Engineer: A tryptophan stands out among the aromatic side chains at this site on a cold-shock protein from Alphaproteobacteria, and the binder is a nanobody.

The target sequence is: MSSKGAVKWFNSQKGYGFIQPDDGGKDVFVHISAVERAGLSGLADGQKIAYELVTERGKTSAANLELL

The starting nanobody is: QVQLVETGGGLVQTGGSLRLSCKASGRALSIVATGWFRQAPGKERDFVAKILHFDGSTTYADSVKGRFTISRDNASNMVYLLMNNLKPEDTAVYYCAATLTYSDDLTLEKYYDYWGQGTQVTVSS

Co-folded model of the target and the binder:
């Protein structure tokens, strides 16, 4: 089940950013590797986006990004 | 990737102060969080403090709240631990650690991938 939100900010030089979920939950971390895997070079502030939460080694992040 | 070097340890009397420094190099801009941990002889490595690089927020272990301050200087890629009112139980090897990924609970050492070699702090009575 994919989630939806808006990019809060993304910094390509640092290589990460955060998505603000539409449902008002905690901001979701997004690493540049997930952005590149989606065929994107970065994310713009406010961009509406669909994503899935993935947990690896106790760390949760956004994956399977799709611009809306 | 990231290299971390701690400095500033030493011998100090009870009630004294020290400032530890952690210099990050390599992919230092990509650091999400820096934490300080400490290990006393015969004990496990315990969390002391952390700072999130993107918003500056800090978290402290209960045993050091009000006495220790973690801070960060973006320009120099330095993270500091100012330790005031030191006690003999603060004696330990202090390590700085960094992670390039985020977790809700960055107080556990298993979430940090890069570690310095440690600096000894000895607090005499």
């Amino acid at each position: 089940m994919s989630s939806k939100g808006a990019v809060k900010w993304f910094n390509s030089q640092k290589g990460y950013g955060f998505i603000q979920p539409d449902d008002g939950g905690k901001d979701v971390f997004v690493h540049i590797s997930a952005v590149e895997r989606a065929g994107l070079s970065g994310l713009a502030d406010g961009q509406k986006i669909a994503y899935e939460l993935v947990t690896e080694r106790g760390k949760t992040s956004a994956a399977n990004l799709e611009l809306l | 990737q990231v290299q971390l070097v701690e400095t500033g340890g030493g011998l100090v009397q009870t009630g004294g102060s020290l400032r530890l420094s952690c210099k990050a190099s390599g992919r230092a801009l990509s650091i999400v969080a820096t934490g300080w941990f400490r290990q006393a002889p015969g004990k496990e490595r315990d969390f002391v403090a952390k700072i999130l690089h993107f918003d500056g927020s800090t978290t402290y272990a209960d045993s050091v709240k009000g006495r220790f301050t973690i801070s960060r200087d973006n320009a120099s890629n330095m993270v500091y631990l100012l330790m005031n009112n030191l006690k003999p139980e603060d004696t330990a090897v202090y390590y700085c650690a960094a992670t390039l990924t985020y977790s809700d609970d960055l107080t556990l050492e298993k979430y940090y991938d890069y570690w310095g070699q440690g600096t000894q702090v000895t607090v005499s009575s």

How do the two meet?

Analyst: All structures and binding outcomes here are computed, and none has experimental support. Numbering is sequential along each chain, with no antibody scheme. Binder F54 in CDR2 rests on the target's W9, Y16 and F18. Binder V32 in CDR1 covers target Y16 and F29, and Y102 in CDR3 covers target F18 and F29. Several other CDR3 residues surround the target's K59.

Engineer: What does T99E+Y111D do in CDR3?

Analyst: Predicted binding is about unchanged. E99 trades threonine's hydrogen bond to target K59 for packing and a salt bridge. D111 keeps the backbone hydrogen bond to that lysine but loses tyrosine's packing. The effects may cancel, and the starting design remains the current lead.

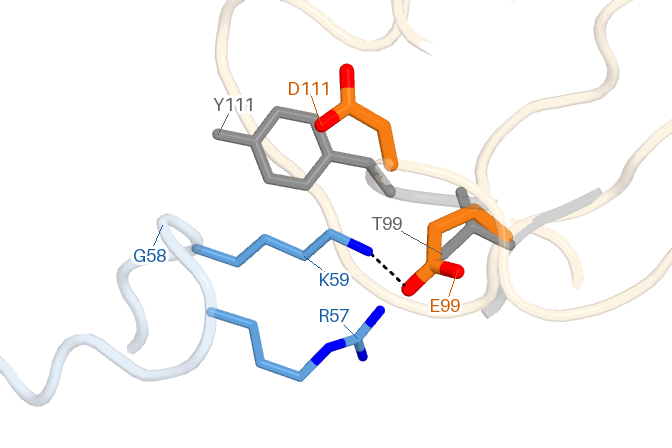
T99E+Y111D beside target R57, G58 and K59, with old side chains gray, new ones orange and target residues blue. Throughout, dashed lines are the polar contacts of just the one model drawn; the text follows the consensus of the predictions, so the two can differ.

Engineer: And L100V+Y111Q, in the same loop?

Analyst: The calculation has no real preference, so the lead stays. V100 grazes target F29 and H31 as leucine does, and Q111 keeps both the packing and the backbone bond with target K59. Elsewhere, binder S30 loses its hydrogen bond to the backbone of target K14.

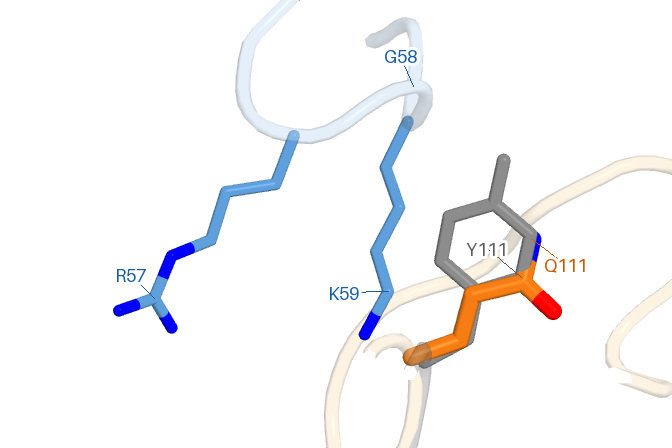
Y111Q beside target R57, G58 and K59.

Engineer: What about Y111L alone?

Analyst: It is expected neither to help nor to hurt, and is not kept. Leucine makes the same contacts with target K59 as tyrosine, suggesting that the ring is dispensable.

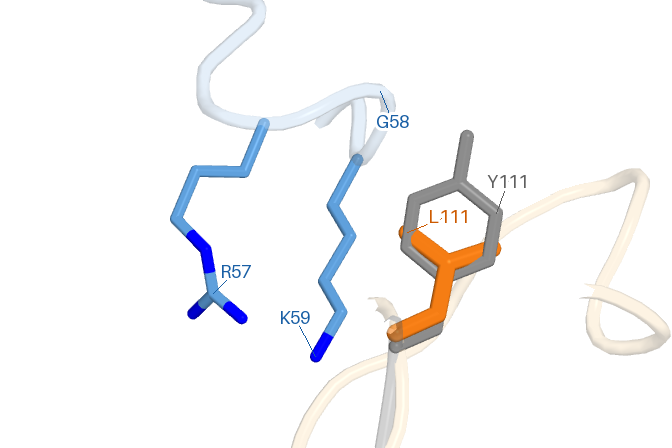
Y111L near target R57, G58 and K59.

Engineer: How does T101V+Y102E fare?

Analyst: It brings a large predicted loss, with no reliable binding pose. Valine lacks the hydroxyl that T101 offers target K59, and glutamate puts a charge where Y102 lies on target F18 and F29. Covering those rings with an acid is probably costly, though neither replacement is isolated.

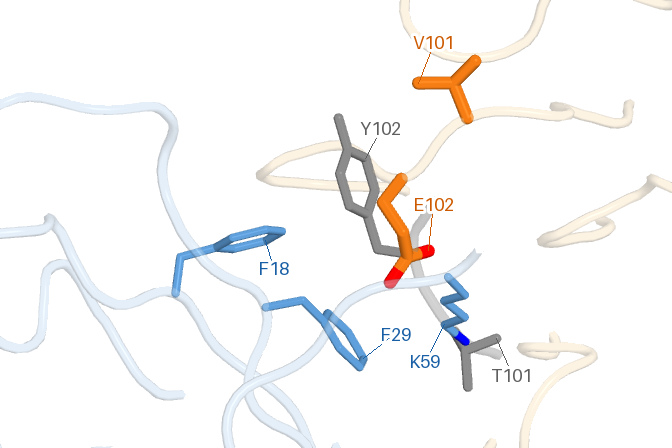
T101V+Y102E with target F18, F29 and K59.

Engineer: Suppose S30Q in CDR1 accompanies Y102L.

Analyst: That mutant is predicted to bind far worse and cannot be placed with confidence. Leucine is hydrophobic but lacks tyrosine's flat face for target F18 and F29. Glutamine also replaces the serine bonded to target K14's backbone, so either could be responsible.

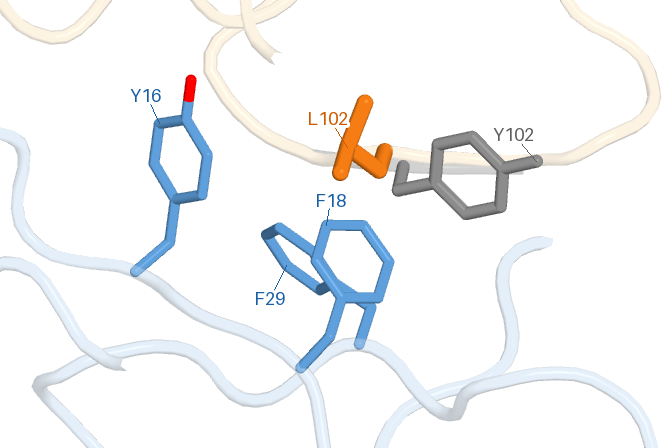
Y102L laid onto the earlier design's pose, with target Y16, F18 and F29.

Engineer: And S30Y+L100T?

Analyst: The calculation strongly disfavors it and finds no dependable pose. Tyrosine may be too bulky for serine's place against target K14, while threonine makes the slight contact with target F29 and H31 more polar. Their effects cannot be separated.

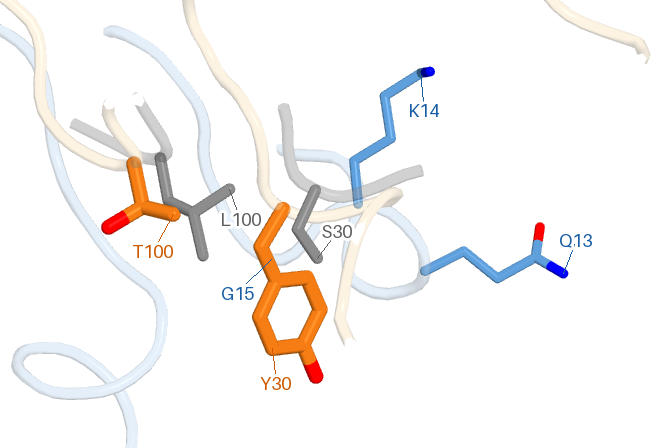
S30Y+L100T, with target Q13, K14 and G15.

Engineer: What happens with S30T+D104E?

Analyst: This is a predicted gain, and it becomes the current lead. D104 in CDR3 only brushes target K26, whereas the longer glutamate packs against it and forms a salt bridge. T30 gives up serine's hydrogen bond and lightly touches target Q13, K14 and Y16, and binder I31 loses its backbone bond to target Y16. The salt bridge is the likeliest benefit, but the pair shares the credit.

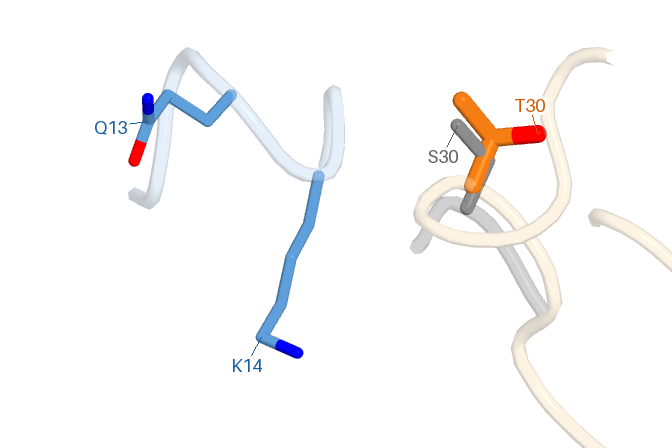
S30T beside target Q13 and K14.

Engineer: On that lead, what does I31V+T99I give?

Analyst: It is expected to hurt badly, and no trustworthy pose emerges. Isoleucine cannot make T99's hydrogen bond to target K59, whereas the earlier glutamate still offered a polar partner. Valine also shortens I31, which is only just in reach of target Y16, so the cause is uncertain.

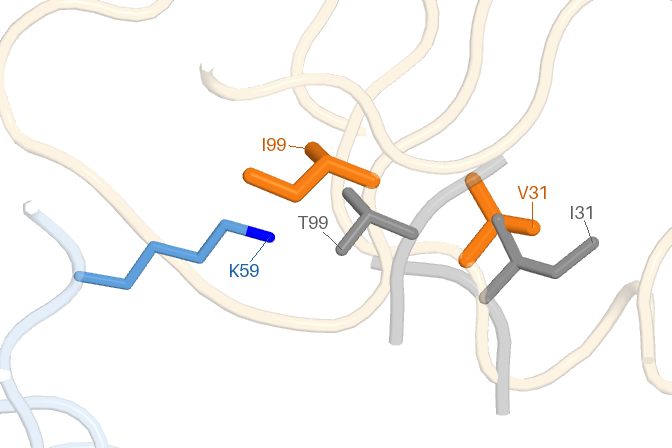
I31V+T99I, with target K59.

Engineer: How about Y111R?

Analyst: A large predicted loss follows, without a credible pose. Y111 packs on target G58 and K59 and bonds to the lysine through its backbone. Acidic and neutral replacements are tolerated here in the starting design, so repulsion from target K59 and nearby R57 is a reasonable inference.

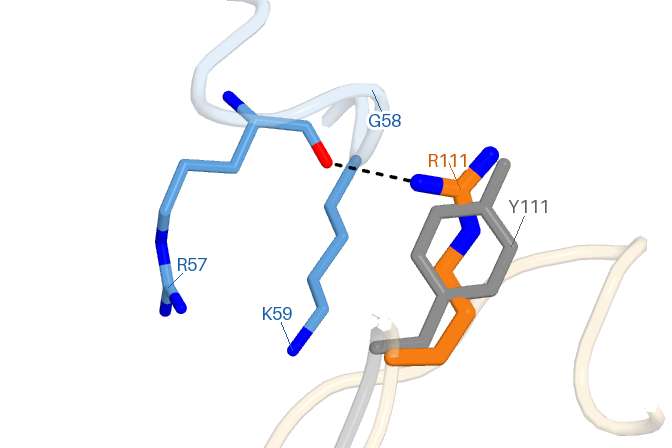
Y111R beside target R57, G58 and K59.

Engineer: What of L29F in CDR1 with L106R in CDR3?

Analyst: Together they are predicted to bind much worse, and the pose is unresolved. L29 only skims target Q13 and K14, and L106 skims target K59. Arginine may again bring positive charge too near that lysine, or phenylalanine may crowd CDR1.

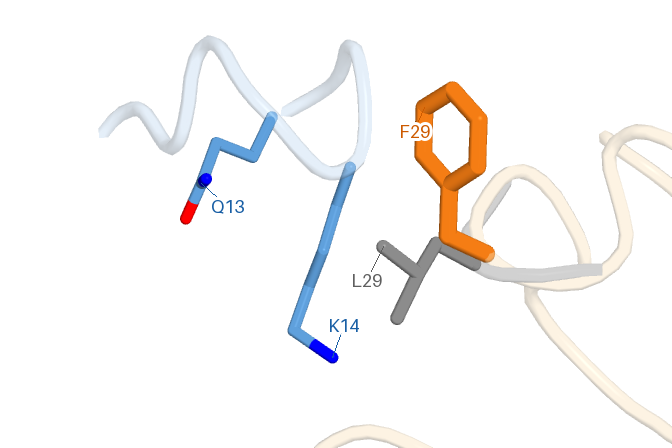
L29F laid onto the earlier design's pose, with target Q13 and K14.

Engineer: And I31N by itself?

Analyst: It is heavily disfavored by the calculation, with no convincing pose. I31's faint contact with target Y16 does not explain this. Its hydrophobic side chain may instead support the shape of CDR1.

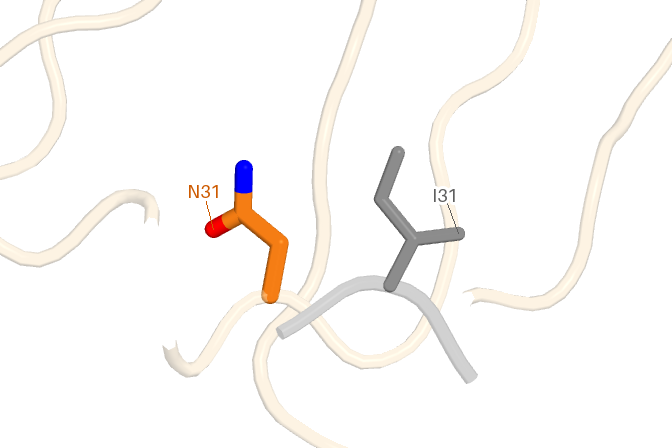
I31N, with no target residue close enough to be drawn.

Engineer: What does F54W do in CDR2?

Analyst: It is predicted to bind worse. Tryptophan still packs on target W9, Y16 and F18, and binder D113 picks up a salt bridge to target K59 that the current lead lacks. The contacts do not account for the loss, though the larger ring may fit less well.

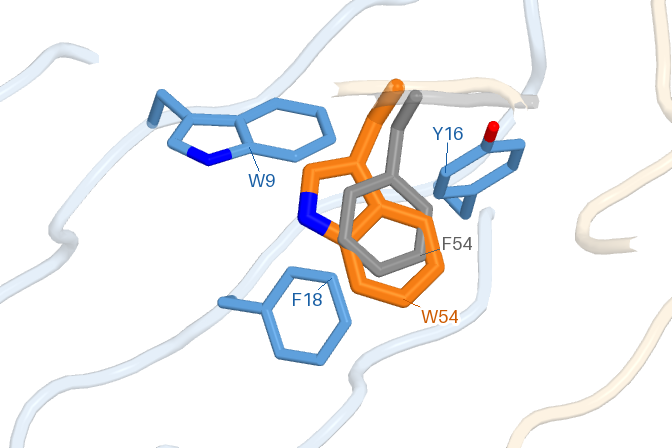
F54W against target W9, Y16 and F18.

Engineer: How does L29Q+T101G compare?

Analyst: The calculation favors it, making it the current lead. Q29 touches target Q13 and K14 as lightly as leucine does. Glycine gives up T101's packing on target F29 and hydrogen bond to target K59, while binder D113 regains its salt bridge to that lysine. Glycine may let CDR3 settle differently, or glutamine may suit its polar surroundings, but neither is tested alone.

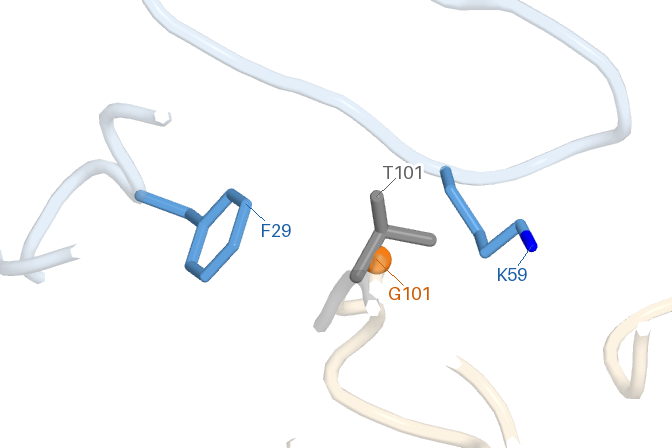
T101G beside target F29 and K59.

Engineer: From there, what about T30S+G101N?

Analyst: This pair is expected to hurt greatly and yields no reliable pose. T30 has slight contact with target K14 and Y16, and G101 with target F29 and K59. Serine is accommodated in the starting design, so I suspect asparagine fits poorly, although threonine is accommodated at that position too.

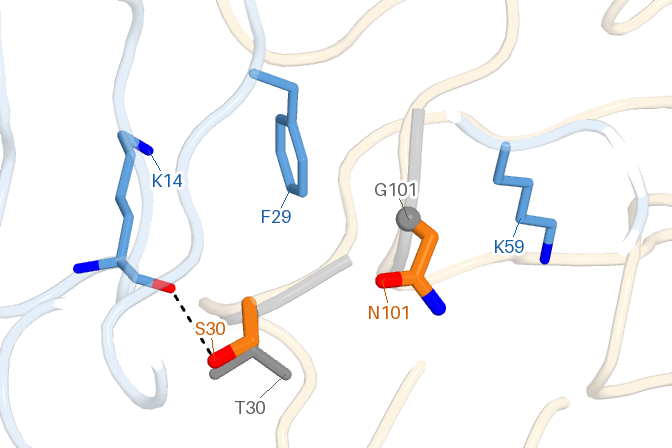
T30S+G101N with target K14, F29 and K59.

Engineer: And T30R+I31F, side by side in CDR1?

Analyst: They give a predicted loss. Both originals touch the target only lightly, whereas R30 packs on target K14 and G15, and F31 makes a backbone hydrogen bond to target Y16. More contact need not help: arginine beside a lysine, or the added bulk, may outweigh it.

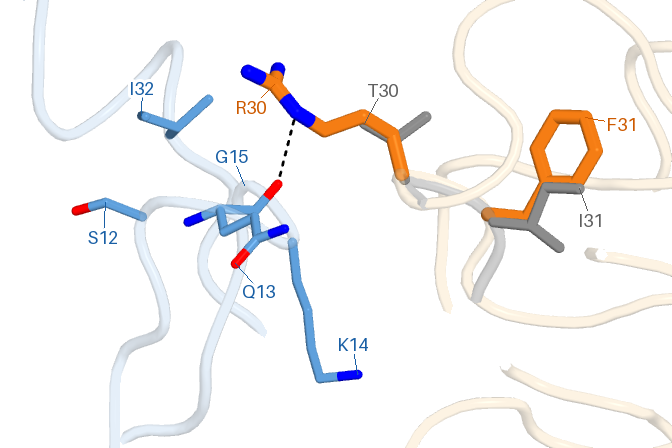
T30R+I31F near target Q13, K14 and G15.

Engineer: What is the result of F54A?

Analyst: It is predicted to bind far worse. Alanine still touches target W9 and Y16 but no longer reaches F18, probably leaving much of the aromatic patch uncovered.

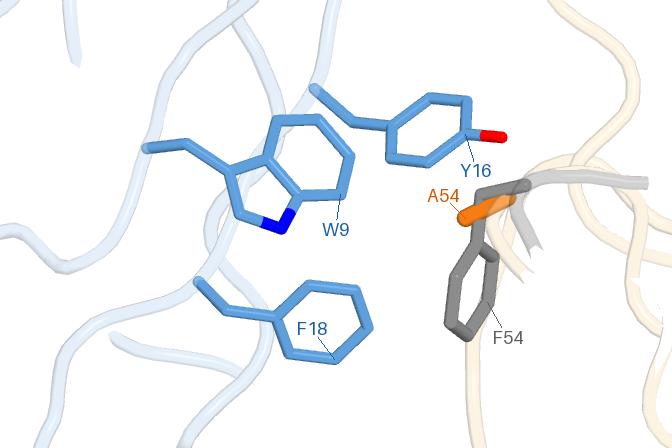
F54A against target W9, Y16 and F18.

Engineer: How does Y111L fare on the current lead?

Analyst: Here it is expected to help, and it is carried forward. Leucine packs on target G58 and keeps the backbone bond to target K59, just as tyrosine does, so the contacts leave the gain unexplained. Since the same replacement makes no difference at the start, its value seems to depend on the intervening changes.

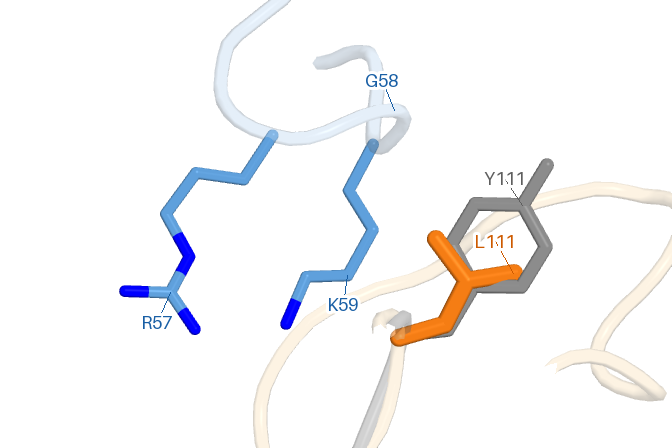
Y111L beside target R57, G58 and K59.

Engineer: What about F54L?

Analyst: The predicted loss is large, and no secure pose remains. Leucine replaces the ring lying on target W9, Y16 and F18. Taken with alanine and tryptophan, this suggests that the patch needs both phenylalanine's flat shape and its size.

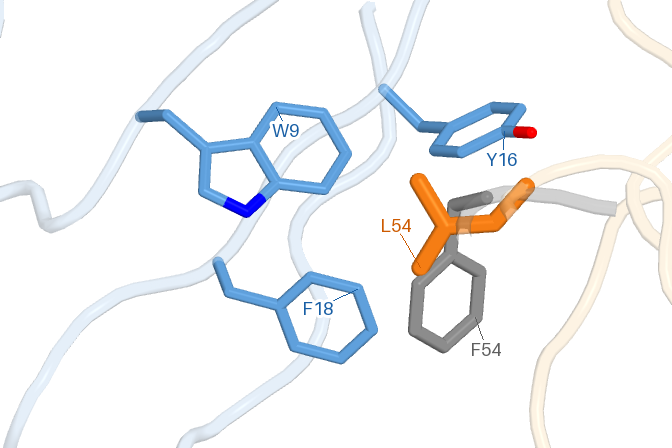
F54L with target W9, Y16 and F18.

Engineer: And T99L+E104R in CDR3?

Analyst: The calculation disfavors it sharply and cannot settle on a pose. Leucine removes the hydroxyl that bonds to target K59, and arginine replaces the salt bridge to target K26 with like charges. Either could do the damage.

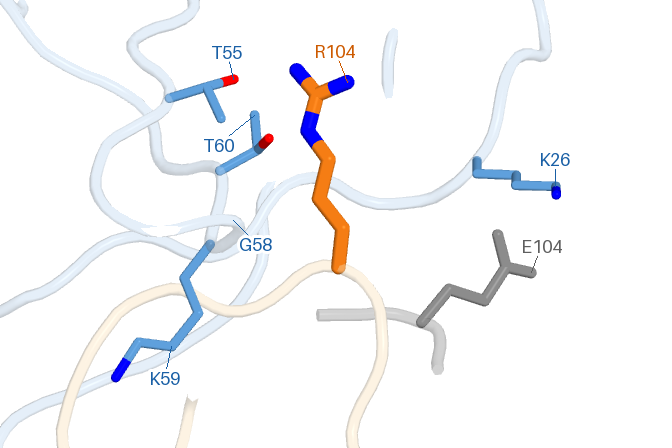
E104R laid onto the earlier design's pose, with target K26, G58 and K59.

Engineer: Which design comes out best overall?

Analyst: The one carrying L29Q+S30T+T101G+D104E+Y111L, which is predicted to bind far better than the start, with a confidently modelled interface.

Its sequence is: QVQLVETGGGLVQTGGSLRLSCKASGRAQTIVATGWFRQAPGKERDFVAKILHFDGSTTYADSVKGRFTISRDNASNMVYLLMNNLKPEDTAVYYCAATLGYSEDLTLEKLYDYWGQGTQVTVSS

It retains the starting aromatic packing, and binder I31 again bonds through its backbone to target Y16. In CDR3, Y102 forms a backbone-to-backbone hydrogen bond with target T60, S103 bonds to the backbone of target G58, and D113 forms salt bridges with target R57 and K59. Framework R72 still lies near the like charge of target K14.

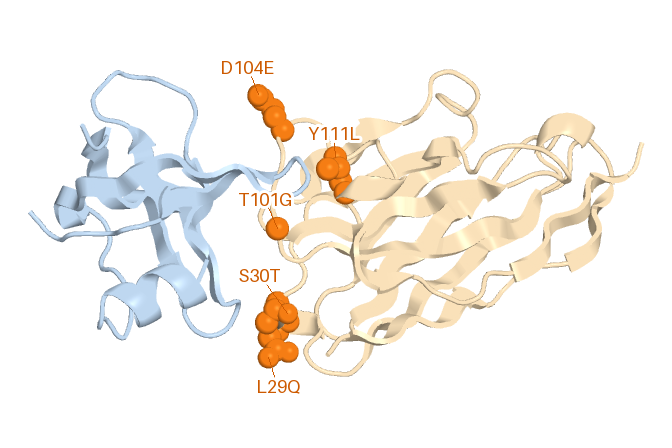
The whole final complex, with the target pale blue, the binder pale orange and side chains that differ from the start as orange spheres.

Engineer: So what does this target want from a binder?

Analyst: The predictions favor covering its aromatic patch of W9, Y16, F18 and F29 with the binder's F54, V32 and Y102. Phenylalanine is clearly preferred at 54, while the case for tyrosine at 102 rests on paired replacements. Around the patch, the target's K26, R57 and K59 suit acids at binder positions 104 and 113, and apparently a polar partner at 99. The favored design also has isoleucine at 31, leucine at 111 and small residues at 30 and 101.

The predictions argue against resizing F54, putting asparagine at 31, or placing arginine at 111. Less certainly, they discourage bulk at 30, purely hydrophobic side chains at 99, and positive charge elsewhere near the target's lysines.